Shaping a minibinder for a bacterial antibiotic biosynthesis monooxygenase

How does a small protein hold on to a surface that mixes oily side chains, charged groups and polar backbone? That is the problem at this site on a bacterial antibiotic biosynthesis monooxygenase, where helices, loops and strands meet.

Target sequence: MFAVIARFPAARDHQDAFNQSLQKSLEITRQQPGLVAYQVLAPRPSTPTRVCLMLWRRREDFQTFVKSEASQRAHADVRPEHFDETPVLEQLDVLETWHAEAEAAT

Starting binder, 84 residues: SEEEEREEAPEYFWEVILVGSEFQNSPDDPKDAREYFRELVELMKKIRRRVPPELFLRLKRFAAGFFKDDRDYSPEEFEEYLER

Modelled complex:
Amino acid sequence: MFAVIARFPAARDHQDAFNQSLQKSLEITRQQPGLVAYQVLAPRPSTPTRVCLMLWRRREDFQTFVKSEASQRAHADVRPEHFDETPVLEQLDVLETWHAEAEAAT
Amino acid sequence: SEEEEREEAPEYFWEVILVGSEFQNSPDDPKDAREYFRELVELMKKIRRRVPPELFLRLKRFAAGFFKDDRDYSPEEFEEYLER
């Protein structure tokens, strides 16, 4: 498995536009072959920053997606003015996975 | 209705983020870091020819953000290579 942590330092005065673009991108991204799961995270204490944790079956599935037309559509509304700092996609090899069964999840 | 419509600008921005992220995730090997650095510089030169100067400067500022950690290259070196 392969993980991606995408950090989006959204600007305060553009956070609603960014949040809308993020939801549109995730609607496309969650349909892509090889995406296993994702989580959208907000910092504590609260800021406009958003973090997406994405789990892919294989690194190749992620690489295929980012080069695809679907990725272009997913990110069509993402604009530079949405961010105060450079977004970064951190790529990680998954060494171990454990999940509690549904009775532990909400 | 120019080639500079928002659809092109978002595509270039995201490409900068992807290529710059590859540079930041590049391993300890300086040879690999050099290759990703060159790729980002060539991307920025391509963008310079295709977008208005105001947008180019904004994208350049974001690209320079990938060099803040003082790996093999600085933001200043990045900008110098763009002028070559």

Every structure and outcome here is a computed prediction, untested in the laboratory. Each step makes substitutions in the parent, meaning the best design so far. Residues belong to the binder unless assigned to the target.

Q: In the binder's first helix, Glu11 grazes target Gln72, Phe13 lies against target Val78, Arg79, Pro80, Phe83 and Pro87, and Ser21 hydrogen-bonds to the backbone of target Leu89. With p.Glu11Lys/p.Phe13Met/p.Ser21Arg, is predicted binding tightened or loosened?

A: Greatly loosened, by the look of it, and the variant has no reliable placement on the target. Losing the aromatic ring or the small hydroxyl could be responsible, but their effects cannot be separated.

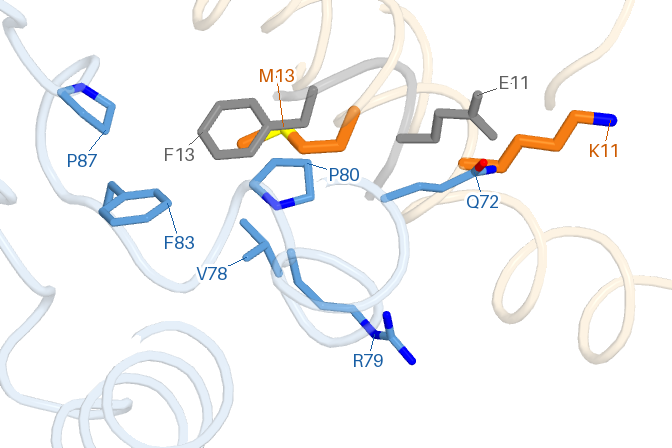
p.Phe13Met/p.Glu11Lys, with old side chains gray, new ones orange, and target residues including Gln72, Pro80 and Phe83 blue. Only one of the repeated predictions is pictured each time, with dashes for its possible hydrogen bonds; the discussion ignores those that don't recur across predictions.

Q: Leu18, in the same helix, rests on target Val66, while Ser21 holds target Leu89. Does p.Leu18Tyr/p.Ser21Phe reduce predicted affinity?

A: Yes, modelled affinity decreases. Tyr18 reaches target Val66 and Lys67, and Phe21 touches target Leu89 without the hydrogen bond. Meanwhile Phe13 loses target Pro87, and Trp14 loses target Phe8 and Leu89. The larger rings may lever the helix away.

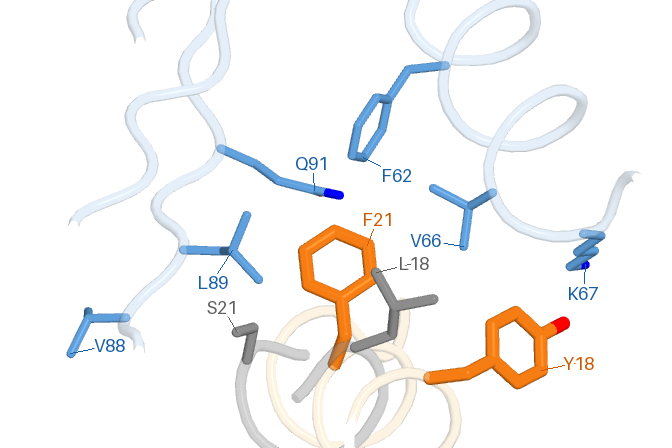
p.Ser21Phe/p.Leu18Tyr beside target Val66, Lys67 and Leu89.

Q: Pro10 touches target Ala76, Glu11 skims target Gln72, and Phe13 shares target Pro80, Phe83 and Pro87 with Phe62 of the third helix. Does p.Pro10Asp/p.Glu11Ile/p.Phe13Leu/p.Phe62Trp retain, exceed or fall short of the parent's computed binding?

A: It falls far short, and no dependable complex emerges. Reshaping both side chains that share this target loop may spoil the fit, though any of the substitutions could contribute.

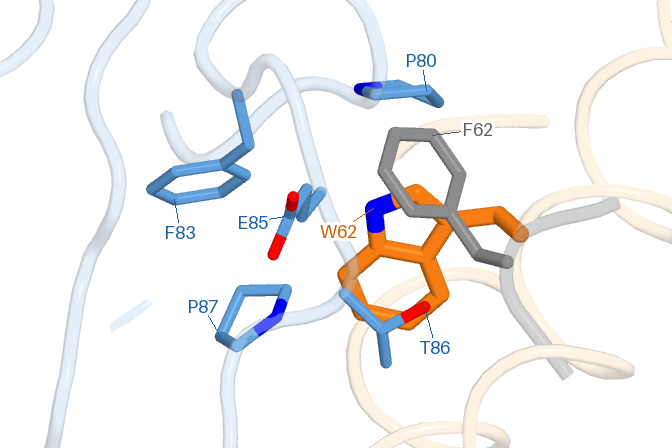
p.Phe62Trp with target Pro80, Phe83 and Thr86.

Q: Arg58, in the third helix, leans on target Pro80 and forms a salt bridge with target Glu81. Is p.Arg58Leu an upgrade for predicted binding?

A: Yes, it is an upgrade, and it becomes the parent. Leu58 gives up the salt bridge but stays on target Pro80. A compact hydrocarbon probably suits the proline ring, and exposed salt bridges often contribute little because water already stabilizes both charges.

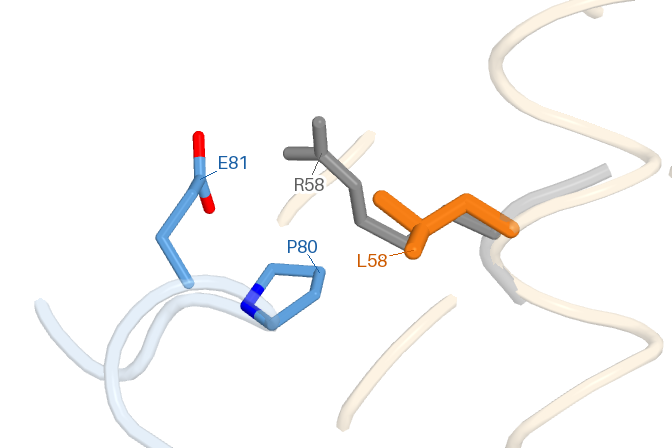
p.Arg58Leu beside target Pro80 and Glu81.

Q: Phe13 covers the target loop around Pro80. Trp14 meets target Phe8 and Leu89 and hydrogen-bonds to target His75, while Gly65 just reaches target Thr86. Does p.Phe13Asp/p.Trp14His/p.Gly65Ser tighten or loosen modelled binding?

A: It appears to loosen it severely, leaving the binder's position uncertain. Smaller, more polar side chains at positions 13 and 14 presumably cover this oily surface poorly, though neither change is tested alone.

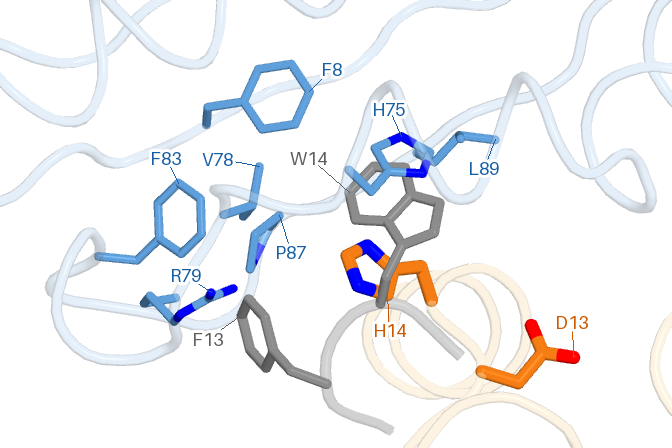
p.Trp14His/p.Phe13Asp with target Phe8, His75, Phe83 and Leu89.

Q: Arg6, in the first helix, has no lasting contact here. Binder Phe62 lies along target Pro80, Phe83, Glu85 and Thr86. Does p.Arg6Glu/p.Phe62His lower the expected affinity?

A: Yes, predicted affinity drops sharply. Without a trustworthy bound structure, there are no contacts to explain why.

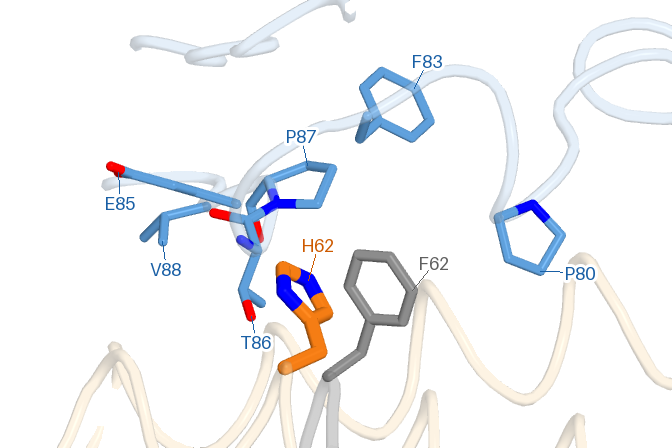
p.Phe62His, overlaid on the parent's pose, with target Pro80, Phe83 and Thr86.

Q: Binder Phe13 and Phe62 both press against target Pro80 and Phe83. Is p.Phe13Asn/p.Phe62Trp predicted to match, exceed or fall short of the parent's binding?

A: It falls short by a wide margin, with no convincing arrangement on the target. Asparagine offers little nonpolar surface and tryptophan needs extra room, so either could be at fault.

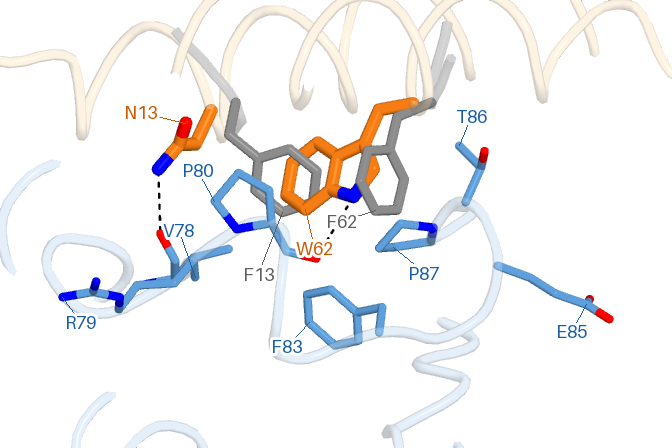
p.Phe62Trp/p.Phe13Asn near target Val78, Pro80, Phe83 and Pro87.

Q: Ser26, in a loop, and Tyr81, in the fourth helix, make no persistent target contact. Binder Phe62 sits on the target loop, its backbone hydrogen-bonded to target Thr86. Is p.Ser26Asn/p.Phe62His/p.Tyr81Glu an upgrade in computed binding?

A: Yes, and all three substitutions carry forward. His62 keeps that backbone bond and adds hydrogen bonds to target Thr86 and the backbone of target Pro80. Leu58 now touches target Glu81, and Leu59 target Pro80. Binder Asn26 and Glu81 remain unengaged. Histidine plausibly helps by combining a flat ring with polar atoms, but this step does not isolate it, and its earlier pairing with Glu6 warns that context matters.

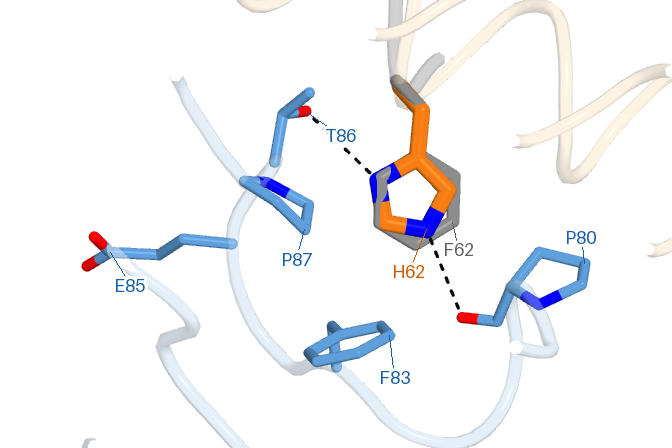
p.Phe62His among target Pro80, Phe83, Glu85 and Thr86.

Q: Ile17, in the first helix, sits against target Pro87. With p.Ile17Arg, is binding predicted to tighten or loosen?

A: To loosen, and greatly. Arg17 only brushes target Phe8, His75 and Pro87. Trp14 loses its bond to target His75 and its contact with target Leu89, and Ser21 loses its hydrogen bond, although Asn25 gains contact with target Gln91. A long, charged chain in this largely nonpolar spot seems to unsettle its neighbours.

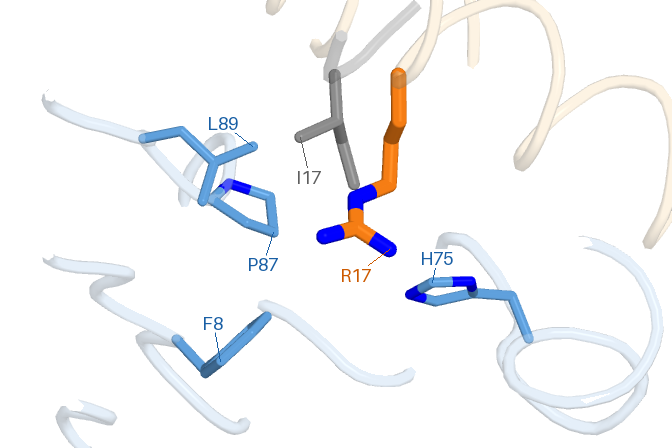
p.Ile17Arg with target Phe8, His75, Pro87 and Leu89.

Q: Arg38, in the second helix, has no regular partner on the target. Does p.Arg38Glu reduce modelled affinity?

A: No, it seems steady, and the parent stays. Glu38 finds no partner either, which probably explains why the charge reversal matters so little.

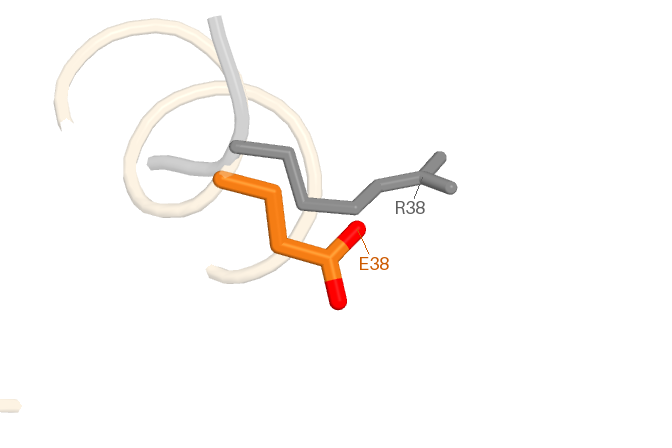
p.Arg38Glu, with no target residue near enough to draw.

Q: Glu80, in the fourth helix, makes no sustained contact with the target. Does p.Glu80Ala retain, exceed or fall short of the parent's predicted binding?

A: It roughly retains it and is not adopted. Ala80 also stays out of the interface, so the lost carboxylate appears dispensable.

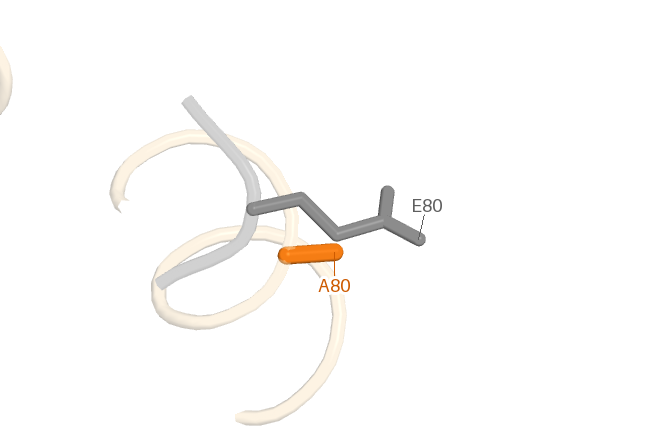
p.Glu80Ala, with no target residue within drawing range.

Q: In this parent, Arg6 lies near the similarly charged target Arg79. Its neighbour Glu7, second-helix Arg50 and loop residue Pro52 have no stable target contacts. Is p.Arg6Glu/p.Glu7Arg/p.Arg50Asn/p.Pro52Ser an upgrade for expected binding?

A: Yes, and this set becomes the parent. Glu6 forms a salt bridge with target Arg79 and hydrogen-bonds to it through its own backbone, while the other new residues stay unengaged. Trading repulsion for attraction is a plausible contribution. Yet Glu6 and His62 fare badly together in an earlier step, so the accompanying substitutions may matter too.

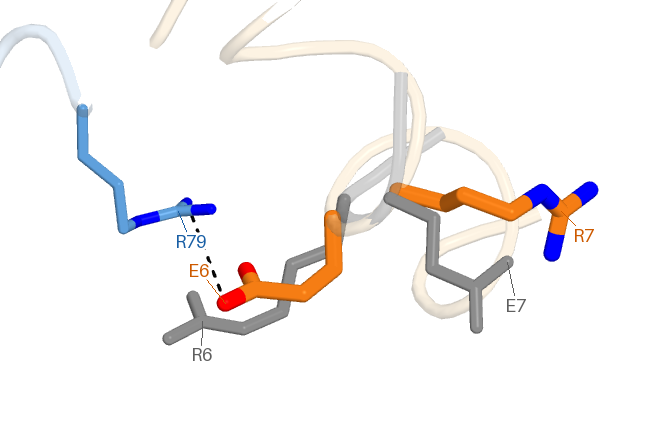
p.Arg6Glu/p.Glu7Arg beside target Arg79.

Q: Lys31 and Asp32 are neighbours in the second helix, and neither holds on to the target. Does exchanging their charges with p.Lys31Glu/p.Asp32Lys tighten or loosen computed binding?

A: It seems to tighten it, and both substitutions are kept. Neither new residue engages the target, and Asn25 even loses contact with target Glu90, so the contacts do not explain the gain.

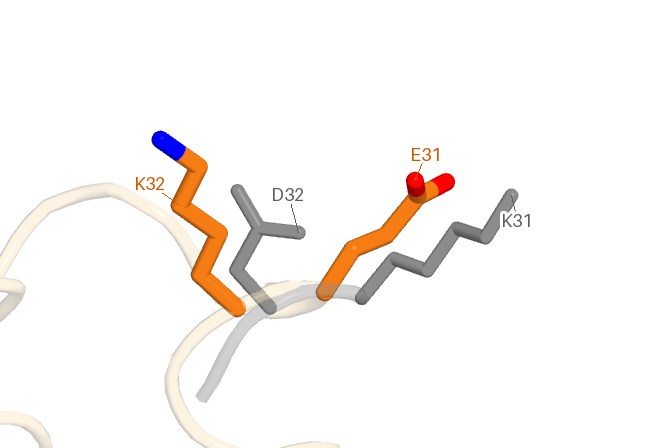
p.Lys31Glu/p.Asp32Lys, with no target residue close enough to show.

Q: Glu6 pairs with target Arg79, and Pro10 rests on target Ala76. Does p.Glu6Asp/p.Pro10Phe reduce predicted affinity?

A: Yes, it seems to fall steeply. Asp6 keeps the salt bridge but loses the backbone hydrogen bond, and Phe10 lies on target Arg79 instead of Ala76. The shorter acid, the bulkier ring or both may shift this end of the helix.

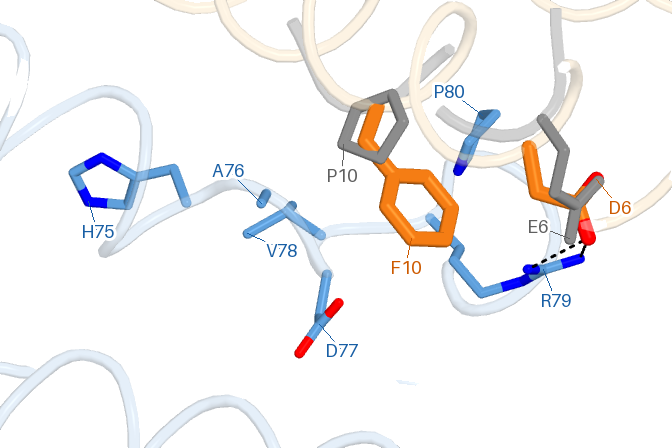
p.Pro10Phe/p.Glu6Asp with target Ala76, Asp77 and Arg79.

Q: Glu6, Ser21 and Glu22 bond to target Arg79, Leu89 and Gln91 respectively, and third-helix Gly65 grazes target Thr86. Does p.Glu6Arg/p.Ser21Asn/p.Glu22Ser/p.Gly65Asp match, exceed or fall short of the parent's modelled binding?

A: It falls short. Asn21 preserves the bond to the target backbone, and Asp65 adds one to target Thr86. However, Ser22 lets go of target Gln91, and Arg6 keeps its backbone bond but puts positive charge beside target Arg79. These costs may outweigh the new bond.

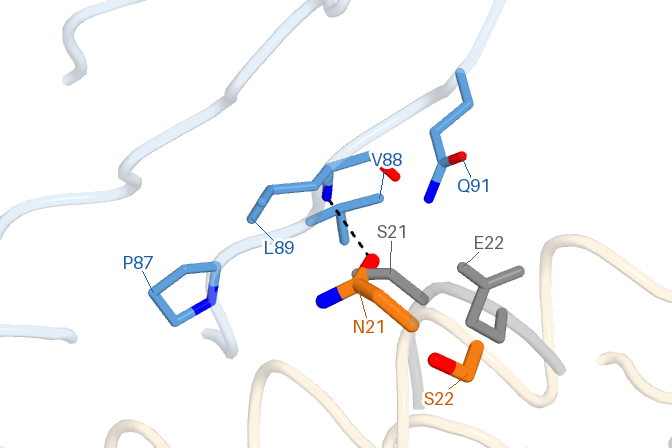
p.Ser21Asn/p.Glu22Ser along target Val88, Leu89 and Gln91.

Q: Pro10 touches target Ala76, and Ile17 target Pro87. Glu22 hydrogen-bonds to target Gln91, and Asn25 to the backbone of target Leu89. Is p.Pro10Arg/p.Ile17Leu/p.Glu22Lys/p.Asn25Val an upgrade for predicted binding?

A: No, it is a large downgrade. Leu17 reaches target Pro87 and Leu89, but Lys22 and Val25 lose the hydrogen bonds to the strand. Arg10 bonds to the backbone of target Ala76 yet sits near target Arg79, to which Glu6 loses its backbone bond. Repulsion and lost polar contacts probably combine.

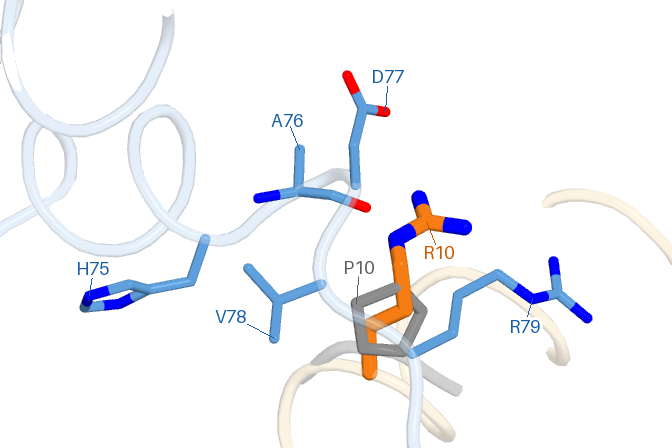
p.Pro10Arg near target Ala76, Asp77 and Arg79.

Q: Glu6 and Asn25 bond to target Arg79 and Leu89 respectively, while Phe13 and third-helix Leu59 both touch target Pro80. With p.Glu6Trp/p.Phe13Leu/p.Asn25Phe/p.Leu59Ser, is expected binding tightened or loosened?

A: Much loosened, apparently, and the binder cannot be placed with confidence. Removing polar partners while shrinking nonpolar side chains is a likely cause, with no single substitution to blame.

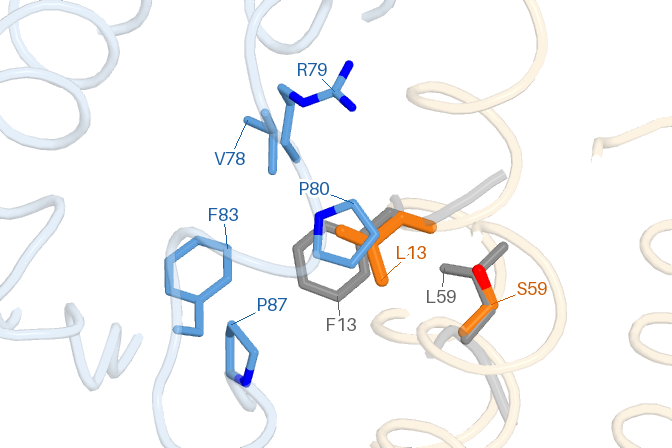
p.Phe13Leu/p.Leu59Ser with target Val78, Pro80 and Phe83.

Q: Glu6 pairs with target Arg79, Ala9 skims target Arg79 and Pro80, Leu18 meets target Val66, and Leu59 meets target Pro80. Does p.Glu6Asp/p.Ala9Gly/p.Leu18Trp/p.Leu59Ile lower computed affinity?

A: Yes, by a large amount. Asp6 and Gly9 make no lasting contact, although Trp18 reaches the target's Phe62 and Val66, and Ile59 and Leu55 touch target Pro80. The missing salt bridge, glycine's flexibility in a helix and the bulk at position 18 could each contribute.

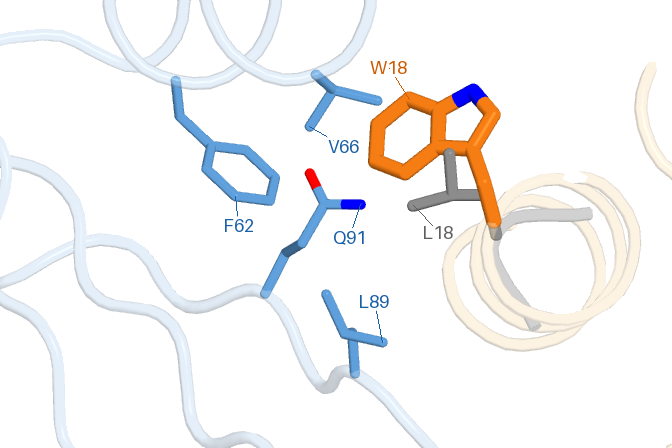
p.Leu18Trp beside target Phe62, Val66 and Leu89.

Q: His62 lies against target Pro80, Phe83 and Thr86, with hydrogen bonds to that proline and threonine. Does p.His62Phe retain, exceed or fall short of the parent's predicted binding?

A: It falls short. Binder Phe62 still covers the loop, adds target Glu85 and keeps its backbone bond to target Thr86, but the side-chain hydrogen bonds vanish and Leu58 loses target Glu81. This lone substitution shows that histidine is preferred in this background, probably because its ring can both pack and hydrogen-bond.

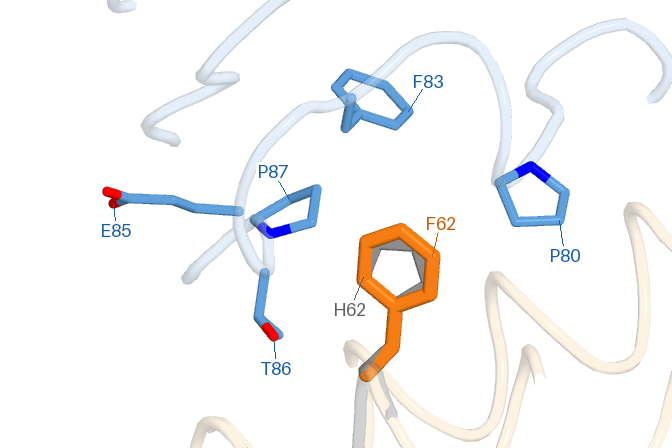
p.His62Phe among target Pro80, Phe83, Glu85 and Thr86.

The best design overall is predicted to bind far better than the start, with a confidently modelled interface. It combines p.Arg58Leu, p.Ser26Asn/p.Phe62His/p.Tyr81Glu, p.Arg6Glu/p.Glu7Arg/p.Arg50Asn/p.Pro52Ser and p.Lys31Glu/p.Asp32Lys.

Final sequence: SEEEEEREAPEYFWEVILVGSEFQNNPDDPEKAREYFRELVELMKKIRRNVSPELFLLLKRHAAGFFKDDRDYSPEEFEEELER

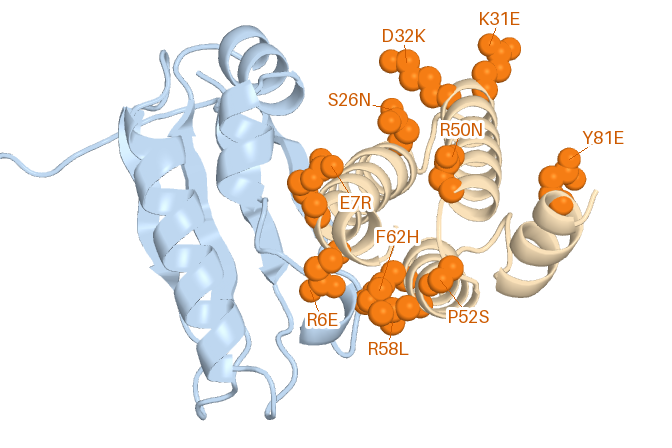
The whole final complex, with the target pale blue, the binder pale orange, and side chains that differ from the start as orange spheres.

The predictions favor a nonpolar centre on the first helix: Phe13 against the target loop around Pro80 and Phe83, Trp14 against target Phe8, His75 and Leu89, and Ile17 on target Pro87. Pro10 and Leu18 flank it on target Ala76 and Val66. On the third helix, they favor leucines at 58 and 59 over target Pro80 and a hydrogen-bonding histidine at 62, with Phe66 resting on target Thr86.

Around that centre, the favored design has polar partners: Glu6 for target Arg79, Ser21 and Asn25 for the backbone of target Leu89, and Glu22 for target Gln91. The clearest things to avoid are arginine at 17 and a return to Arg58 or Phe62. On the evidence of combined substitutions only, the predictions also disfavor replacing Phe13 or Pro10, putting large rings at 18 or 21, shortening or reversing the charged side chain at 6, and giving up the hydrogen bonds to the target strand.